# Side-chain substitutions in a minibinder against a Pseudomonas HDOD protein

## The starting design

The starting design was a four-helix minibinder of 94 residues, set against an HDOD domain-containing protein from Pseudomonas. Structures and binding effects alike are computed predictions, and experiments might show otherwise.

Target sequence, possibly one domain of the protein: MKALPDAPGIDMPTYWKMGLHTAFMASALAESIGTERDIAFTTGLMQGIGALLIHLVMPDEACTVVQSVDAFDLAGRRAVEQAQLGFDNAEVGAELLKRWKFPTPIQKALLTYSNRSPLPDILGQLLSVSSTYAYGVVMGLDRSSLADRVDPEIAKSLGLSHDLLDSCRQRVSESVLMIG

Starting binder sequence: EISEKFRRIIKFFKILFDGRGDEFSEEFRALVAIYREKFASVSTKENKEKRFEIMLEFIDDLEELFDKHFGDEFREAQDFFRDFLRDARRRRFR

Here is the predicted structure of the unmutated complex.
């Protein structure tokens, strides 16, 4: 039995897969650059919660938003949401996390990871990269092109090479399969 | 190998979306339907702040519903996240 009603523009199995891929990718990246894995994992898992709530209670408008912006354009999505909904997925997610007493750094990461100038803090940067990779992998896009979708200023800031990104992506696939 | 911390986090999220009982599933669907109607009644152009207030109300009602049906699990997860933040901060300041 499903607990959640159908939401046009979002498929629940895909939502879970996106969350798990983002979480494991954020964890793998954190390990590779020497930062804390557990908070990165949690941040990645929570990344899509604001969009989920929007799709649940505003399904027609959420569907229109998804059709209006490139999935890799994180800041553009928020701008379209502000114009069409009156708020955005980052605000919703951060507020839910605040009320549910998640750590403040995770709240800030959800609120800011789409920022380009100034760059978000490390956790937000990890979330930006991991969500980009998770989407590409889950949607079956050509893996050789995913590194090119990472914000080059973030890649420079975190010290990420194409080889490191691909190595992390490969490890994530194994980890997600273990969850089933 | 998946760490115990990761398993606890995944379990917490599954509580949010796992239809463990017909009563929770029915109440959740009813709550969603109420808020779909509320959002349909308020246009964006004239009422941006009001629409976000409605979303905050939904978040509050969702928390109350989750606490009603999964209160012990919800409080356990909150304690876990609080301890998790404390441990993460200690590592960062070393």

The binder's first helix laid hydrophobic side chains, including F6, I10, F13 and F17, along a target surface containing W16, L20, F41 and L45. Its second helix reached target P5 and V57. The third brought M55, F58 and I59 against the region around target L53, while the fourth lay by target I39 and F102. Salt bridges joined binder K5, R51, D60 and R91 to target D38, E61, R99 and E36, respectively.

Each round made substitutions in the binder and compared the variant with the baseline, the best design so far.

## Round 1: F6L

The predicted verdict on F6L was inconsequential. In helix 1, phenylalanine had touched target S27, D38 and F41, whereas leucine kept only F41. Binder K5 also lost its salt bridge to target D38. Neither contact-rich ring nor ion pair seemed essential here, and the baseline stayed.

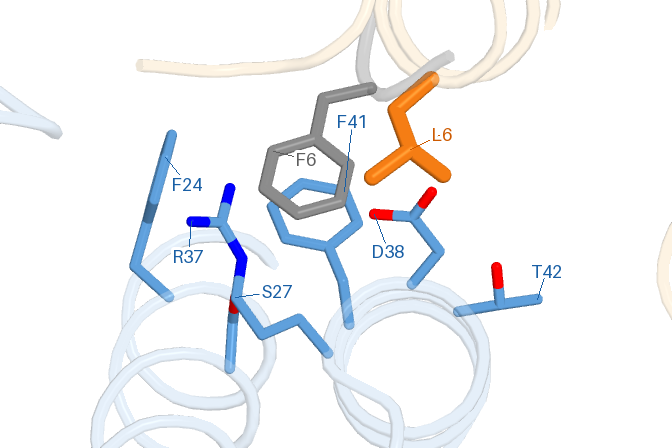
F6L near target S27, D38 and F41, with the old side chain gray, the new one orange and target residues blue. In every panel, a dashed line is a polar contact in that particular model; the description keeps to bonds found in a majority of the models.

## Round 2: L62R/L85N

With L62R/L85N, modelled binding was stronger than in the baseline. Binder position 62, in helix 3, only grazed the target before and after. In helix 4, L85 had rested against target P103 and P105, and asparagine retained P103. Elsewhere, binder E63 gained a hydrogen bond to target W100. Polar residues may suit these peripheral sites, but neither substitution can be credited alone. Both were carried forward.

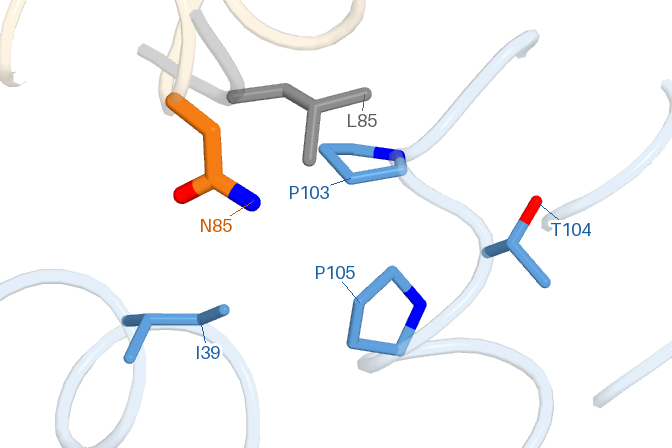
L85N beside target P103 and P105.

## Round 3: G19M/Q78D

The call for G19M/Q78D was that predicted binding went down. Binder G19, in a loop, had brushed target A3, and Q78 in helix 4 had hydrogen-bonded to the backbone of target R99. Neither replacement made a lasting contact. Aspartate is shorter and lacks glutamine's amide donor, while methionine restricts a loop more than glycine, so either could have contributed. The pair was dropped.

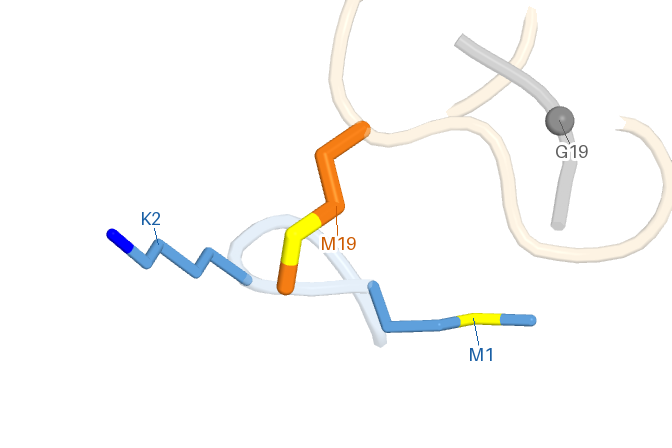
G19M near target M1 and K2, with the old binder overlaid on the new pose.

## Round 4: M55R

M55R was predicted to be a large setback. In helix 3, methionine had nestled among target I54, F87 and V92. With arginine the binder adopted a different pose, in which the new side chain merely skimmed target G180. Burying a charge among those nonpolar residues was probably too costly, and M55 was kept.

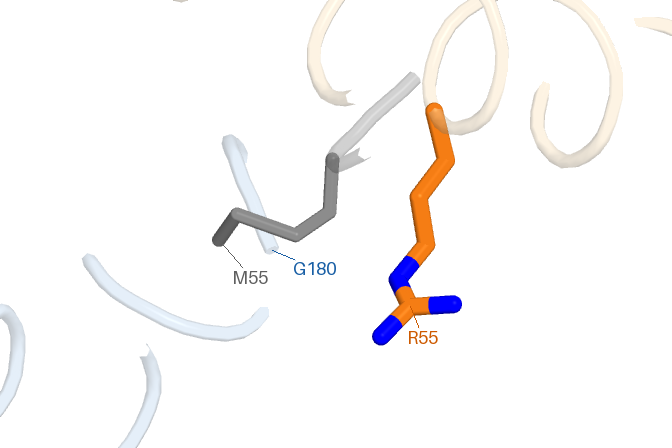
M55R and target G180, with the old binder overlaid on the new pose.

## Round 5: F6H/L56V

The computed affinity of F6H/L56V roughly equalled the baseline's. Histidine gave up contacts with target S27 and R37, but kept F41 and hydrogen-bonded to D38. In helix 3, binder V56 touched target E95 just as leucine had. Both positions appeared tolerant, and the baseline was unchanged.

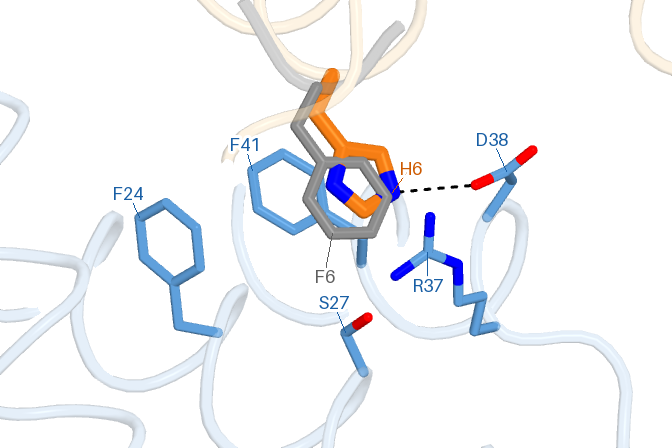
F6H beside target D38 and F41.

## Round 6: F6L/K14W

F6L/K14W was judged inconsequential for predicted binding. Binder L6 again reached only target F41. Further along helix 1, K14 had leaned on target W16, but tryptophan found no stable partner. An aromatic ring offers little merely by being near another, and the pair was not retained.

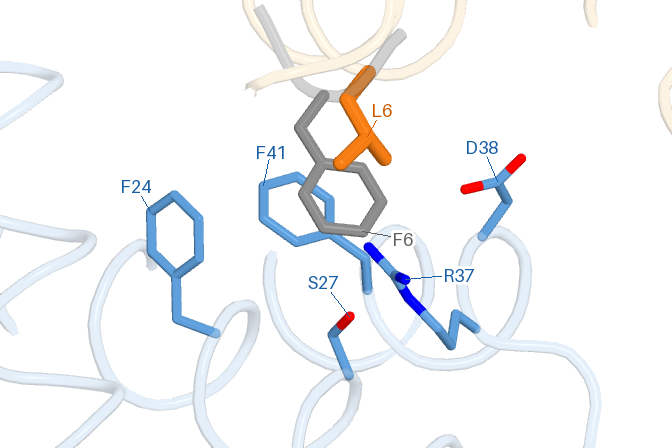
F6L with target F24, S27, R37, D38 and F41.

## Round 7: I2L/I10Q

In the I2L/I10Q variant, the modelled association was weaker than in the baseline. Near the binder's N-terminus, I2 had contacted target F24, S175, M178 and I179, while leucine hardly reached F24. Binder I10 had sat against target L20, F41 and I179, and glutamine met W16 instead. Lost hydrophobic packing at either site could explain the decline. Both isoleucines stayed.

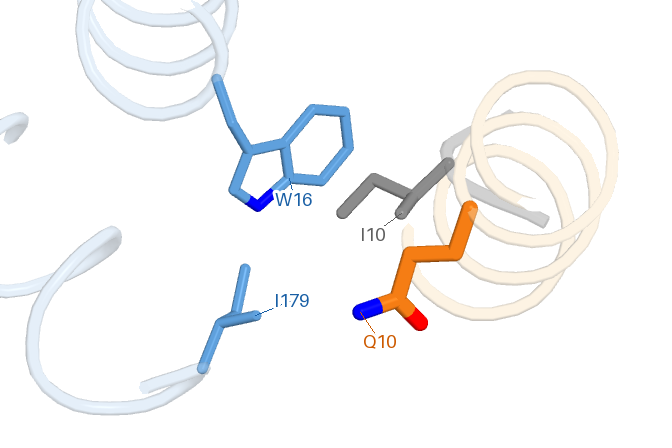
I10Q with target W16 and I179, the old binder overlaid on the new pose.

## Round 8: F58I

For F58I, the forecast was that binding fell. The helix 3 phenylalanine had spanned target L53 and V57, whereas isoleucine reached only V57. Binder M55 picked up L53, but several helix 2 contacts disappeared. Hydrophobicity alone apparently did not replace the ring's reach, so F58 remained.

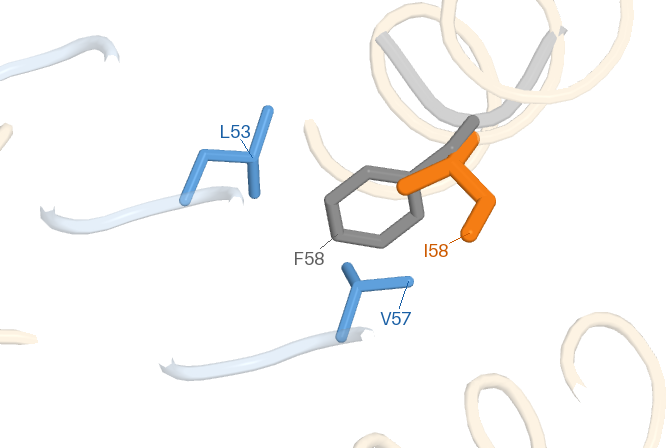
F58I beside target L53 and V57.

## Round 9: I10Y/I59D

I10Y/I59D was likely a major setback for modelled binding. Tyrosine traded target L20, F41 and I179 for W16, and binder I2 lost contacts too. Binder I59 had lain against target L53, L96 and R99. Aspartate lost L53 but formed a salt bridge to R99 and a hydrogen bond to W100.

Those new bonds did not rescue the variant, which was discarded. The tyrosine may have been too bulky, or the carboxylate too costly to strip of water beside target L96.

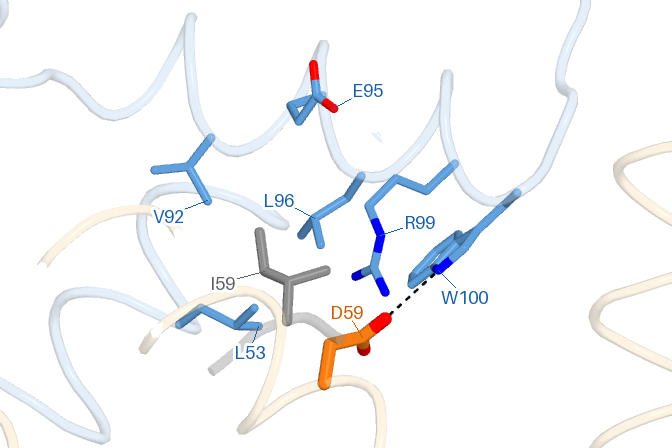
I59D among target L53, L96, R99 and W100.

## Round 10: E26R/D60H

The expected affinity of E26R/D60H about matched the baseline's. Binder position 26, in helix 2, stayed clear of the target with either charge. In helix 3, histidine gave up the salt bridge from binder D60 to target R99. That ion pair seemed dispensable, perhaps because water competed for both charges. The baseline held.

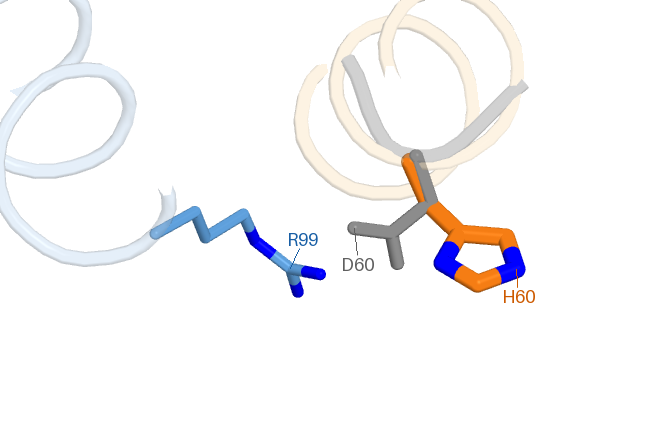
D60H beside target R99.

## Round 11: S3N/K14R

The computed verdict on S3N/K14R was neutral. Neither serine nor asparagine at binder position 3 engaged the target consistently, and arginine lay against target W16 as lysine had. Together with round 6, this suggested that position 14 demanded little. Neither substitution was adopted.

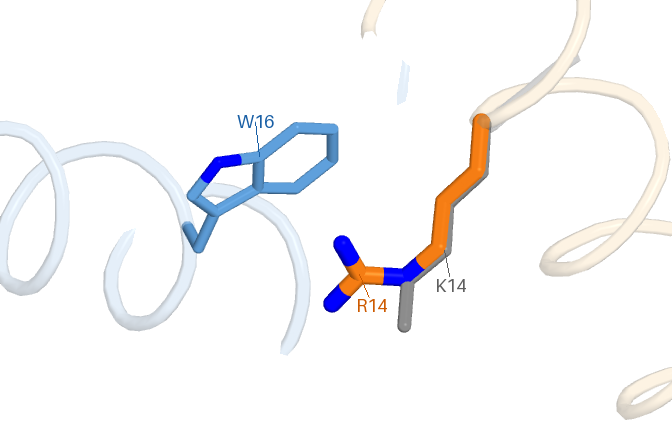
K14R beside target W16.

## Round 12: F13L/F39Y

With F13L/F39Y, the predicted hold on the target was weaker than the baseline's. In helix 1, leucine retained target W16, L45 and M46 but lost I49 and W100. In helix 2, tyrosine preserved the contacts of binder F39 with target V57, M58 and F87. An underfilled site at 13 was a plausible cause, although the added hydroxyl at 39 could also have cost something. Both phenylalanines were kept.

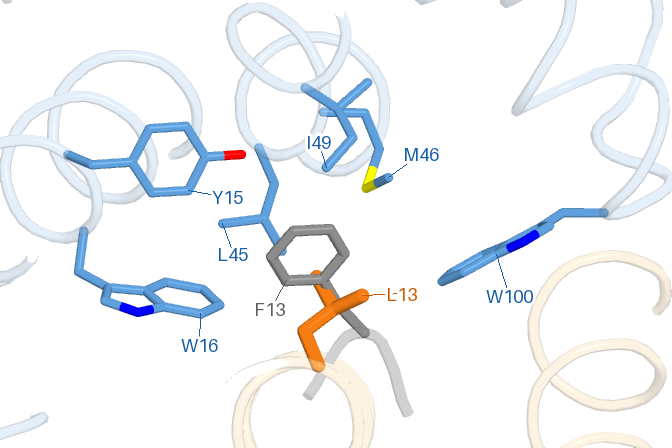
F13L among target W16, L45, M46, I49 and W100.

## Round 13: D18F

The call for D18F was that predicted binding went up. In the loop after helix 1, aspartate had only skirted target A3 and W16. Phenylalanine settled against target M1, L4, M12 and W16. It probably covered a nonpolar patch that a short, charged side chain could not use, extending the surface engaged by binder F17. D18F joined L62R/L85N in the baseline.

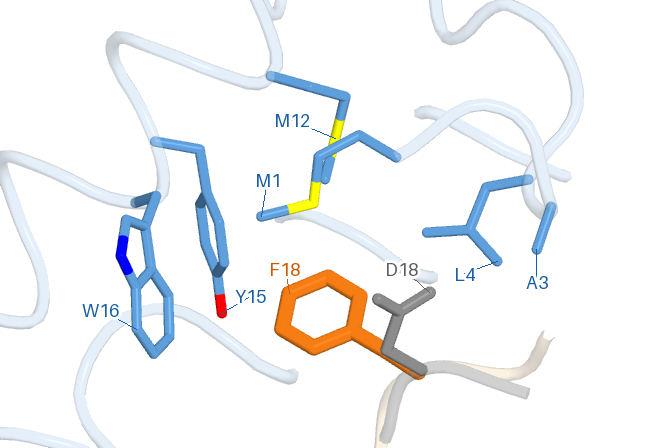
D18F among target M1, L4, M12 and W16.

## Round 14: F52M

F52M was likely a wash for computed binding. The helix 3 phenylalanine had touched target F87 and E91, and methionine kept F87. A flexible hydrophobic side chain apparently sufficed here, though without advantage, so F52 stayed.

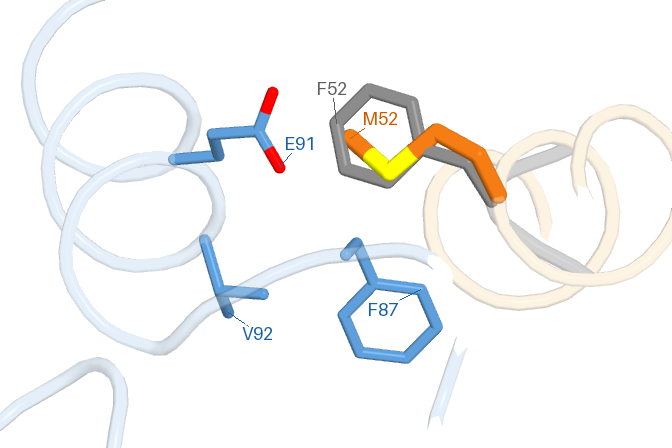
F52M near target F87, E91 and V92.

## Round 15: I59V/R82D

The predicted affinity of I59V/R82D trailed the baseline's. Binder I59 now touched target R99, and valine kept that contact while adding L96. In helix 4, R82 had lain along target K101, but aspartate made no lasting contact despite its complementary charge. The contacts did not clearly explain the decline or single out either substitution. Both were set aside.

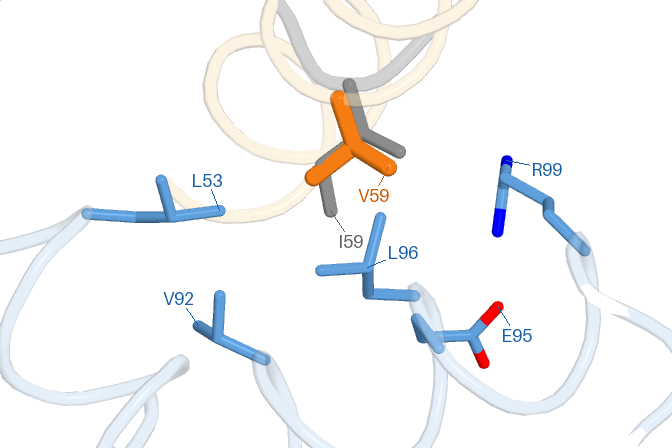
I59V near target L96 and R99.

## Round 16: F84Y/R91L

F84Y/R91L was judged detrimental to modelled binding. In helix 4, tyrosine kept the contacts of binder F84 with target D38 and I39, hydrogen-bonded to their backbones and reached T42. Binder R91 had only brushed target D38, and leucine met E36.

These local gains did not account for the result. Removing a positive charge near acidic residues may have mattered, as may binder F17's loss of target Y15 and L52. The baseline stood.

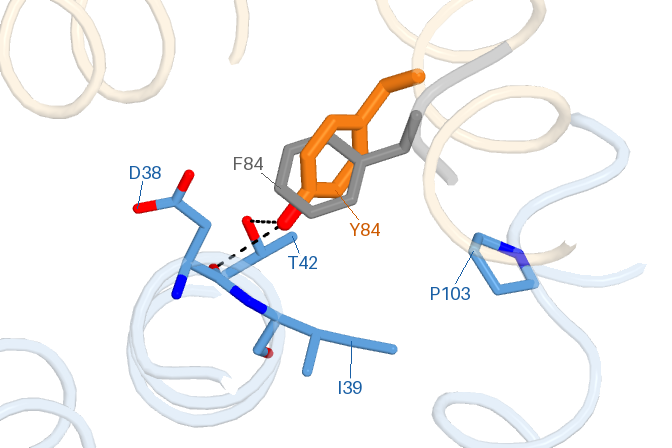
F84Y with target D38, I39, T42 and P103.

## Round 17: I10P/Y35L

For I10P/Y35L, predicted binding was far weaker than in the baseline. Binder I10 had contacted target W16, L20, F41 and I179, and Y35 in helix 2 had rested on target V57. The variant could not be placed reliably, so its contacts were unknown. Proline lacks the backbone hydrogen that a helix needs and may have disrupted helix 1, though Y35L was not tested separately. The pair was rejected.

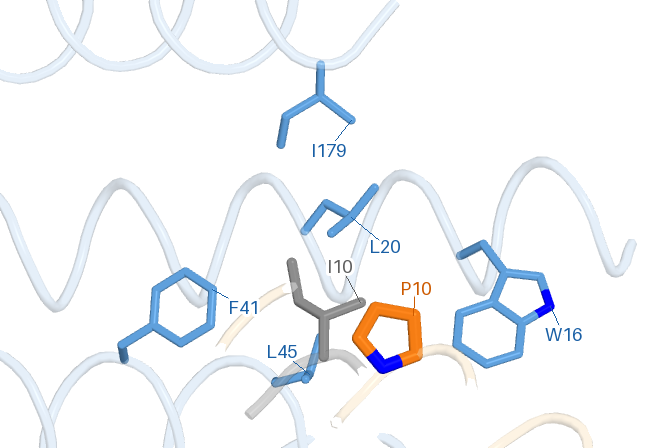
I10P with target W16, L20, F41, L45 and I179.

## The final design

The best design overall was the round 13 variant, carrying D18F/L62R/L85N. It was predicted to bind far better than the starting design, with a confidently modelled interface.

Final binder sequence: EISEKFRRIIKFFKILFFGRGDEFSEEFRALVAIYREKFASVSTKENKEKRFEIMLEFIDDREELFDKHFGDEFREAQDFFRDFNRDARRRRFR

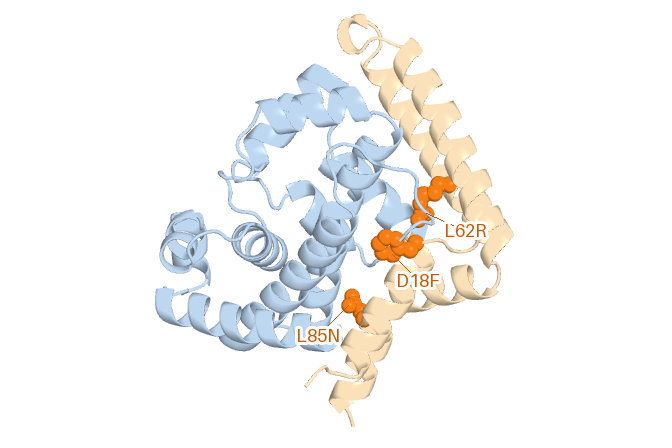
The whole final complex, with the target pale blue, the binder pale orange and side chains that differ from the start as orange spheres.

## What this target wants from a binder

The predictions favored a broad, closely fitted hydrophobic interface. Single substitutions gave the clearest evidence: methionine at binder 55 against target I54, F87 and V92, phenylalanine at 58 across target L53 and V57, and phenylalanine at 18 against target M1, L4, M12 and W16.

Paired substitutions supported, less directly, keeping isoleucine at binder 2, 10 and 59 and phenylalanine at 13. Every variant that replaced I10 was predicted to bind worse, although each carried a second change. Binder F17, F28, R36 and R51 also lined the interface but were never varied. The polar pair R62 and N85 was favored as a unit, while binder positions 3, 6, 14, 26, 52, 56 and 60 tolerated the replacements tried.

The predictions argued against placing charge in the hydrophobic patches, shrinking the rings at 58 and probably 13, or putting proline within helix 1. New hydrogen bonds and salt bridges were no guarantee of better modelled binding. The clearest gain came from giving uncovered nonpolar target surface a side chain that fitted it.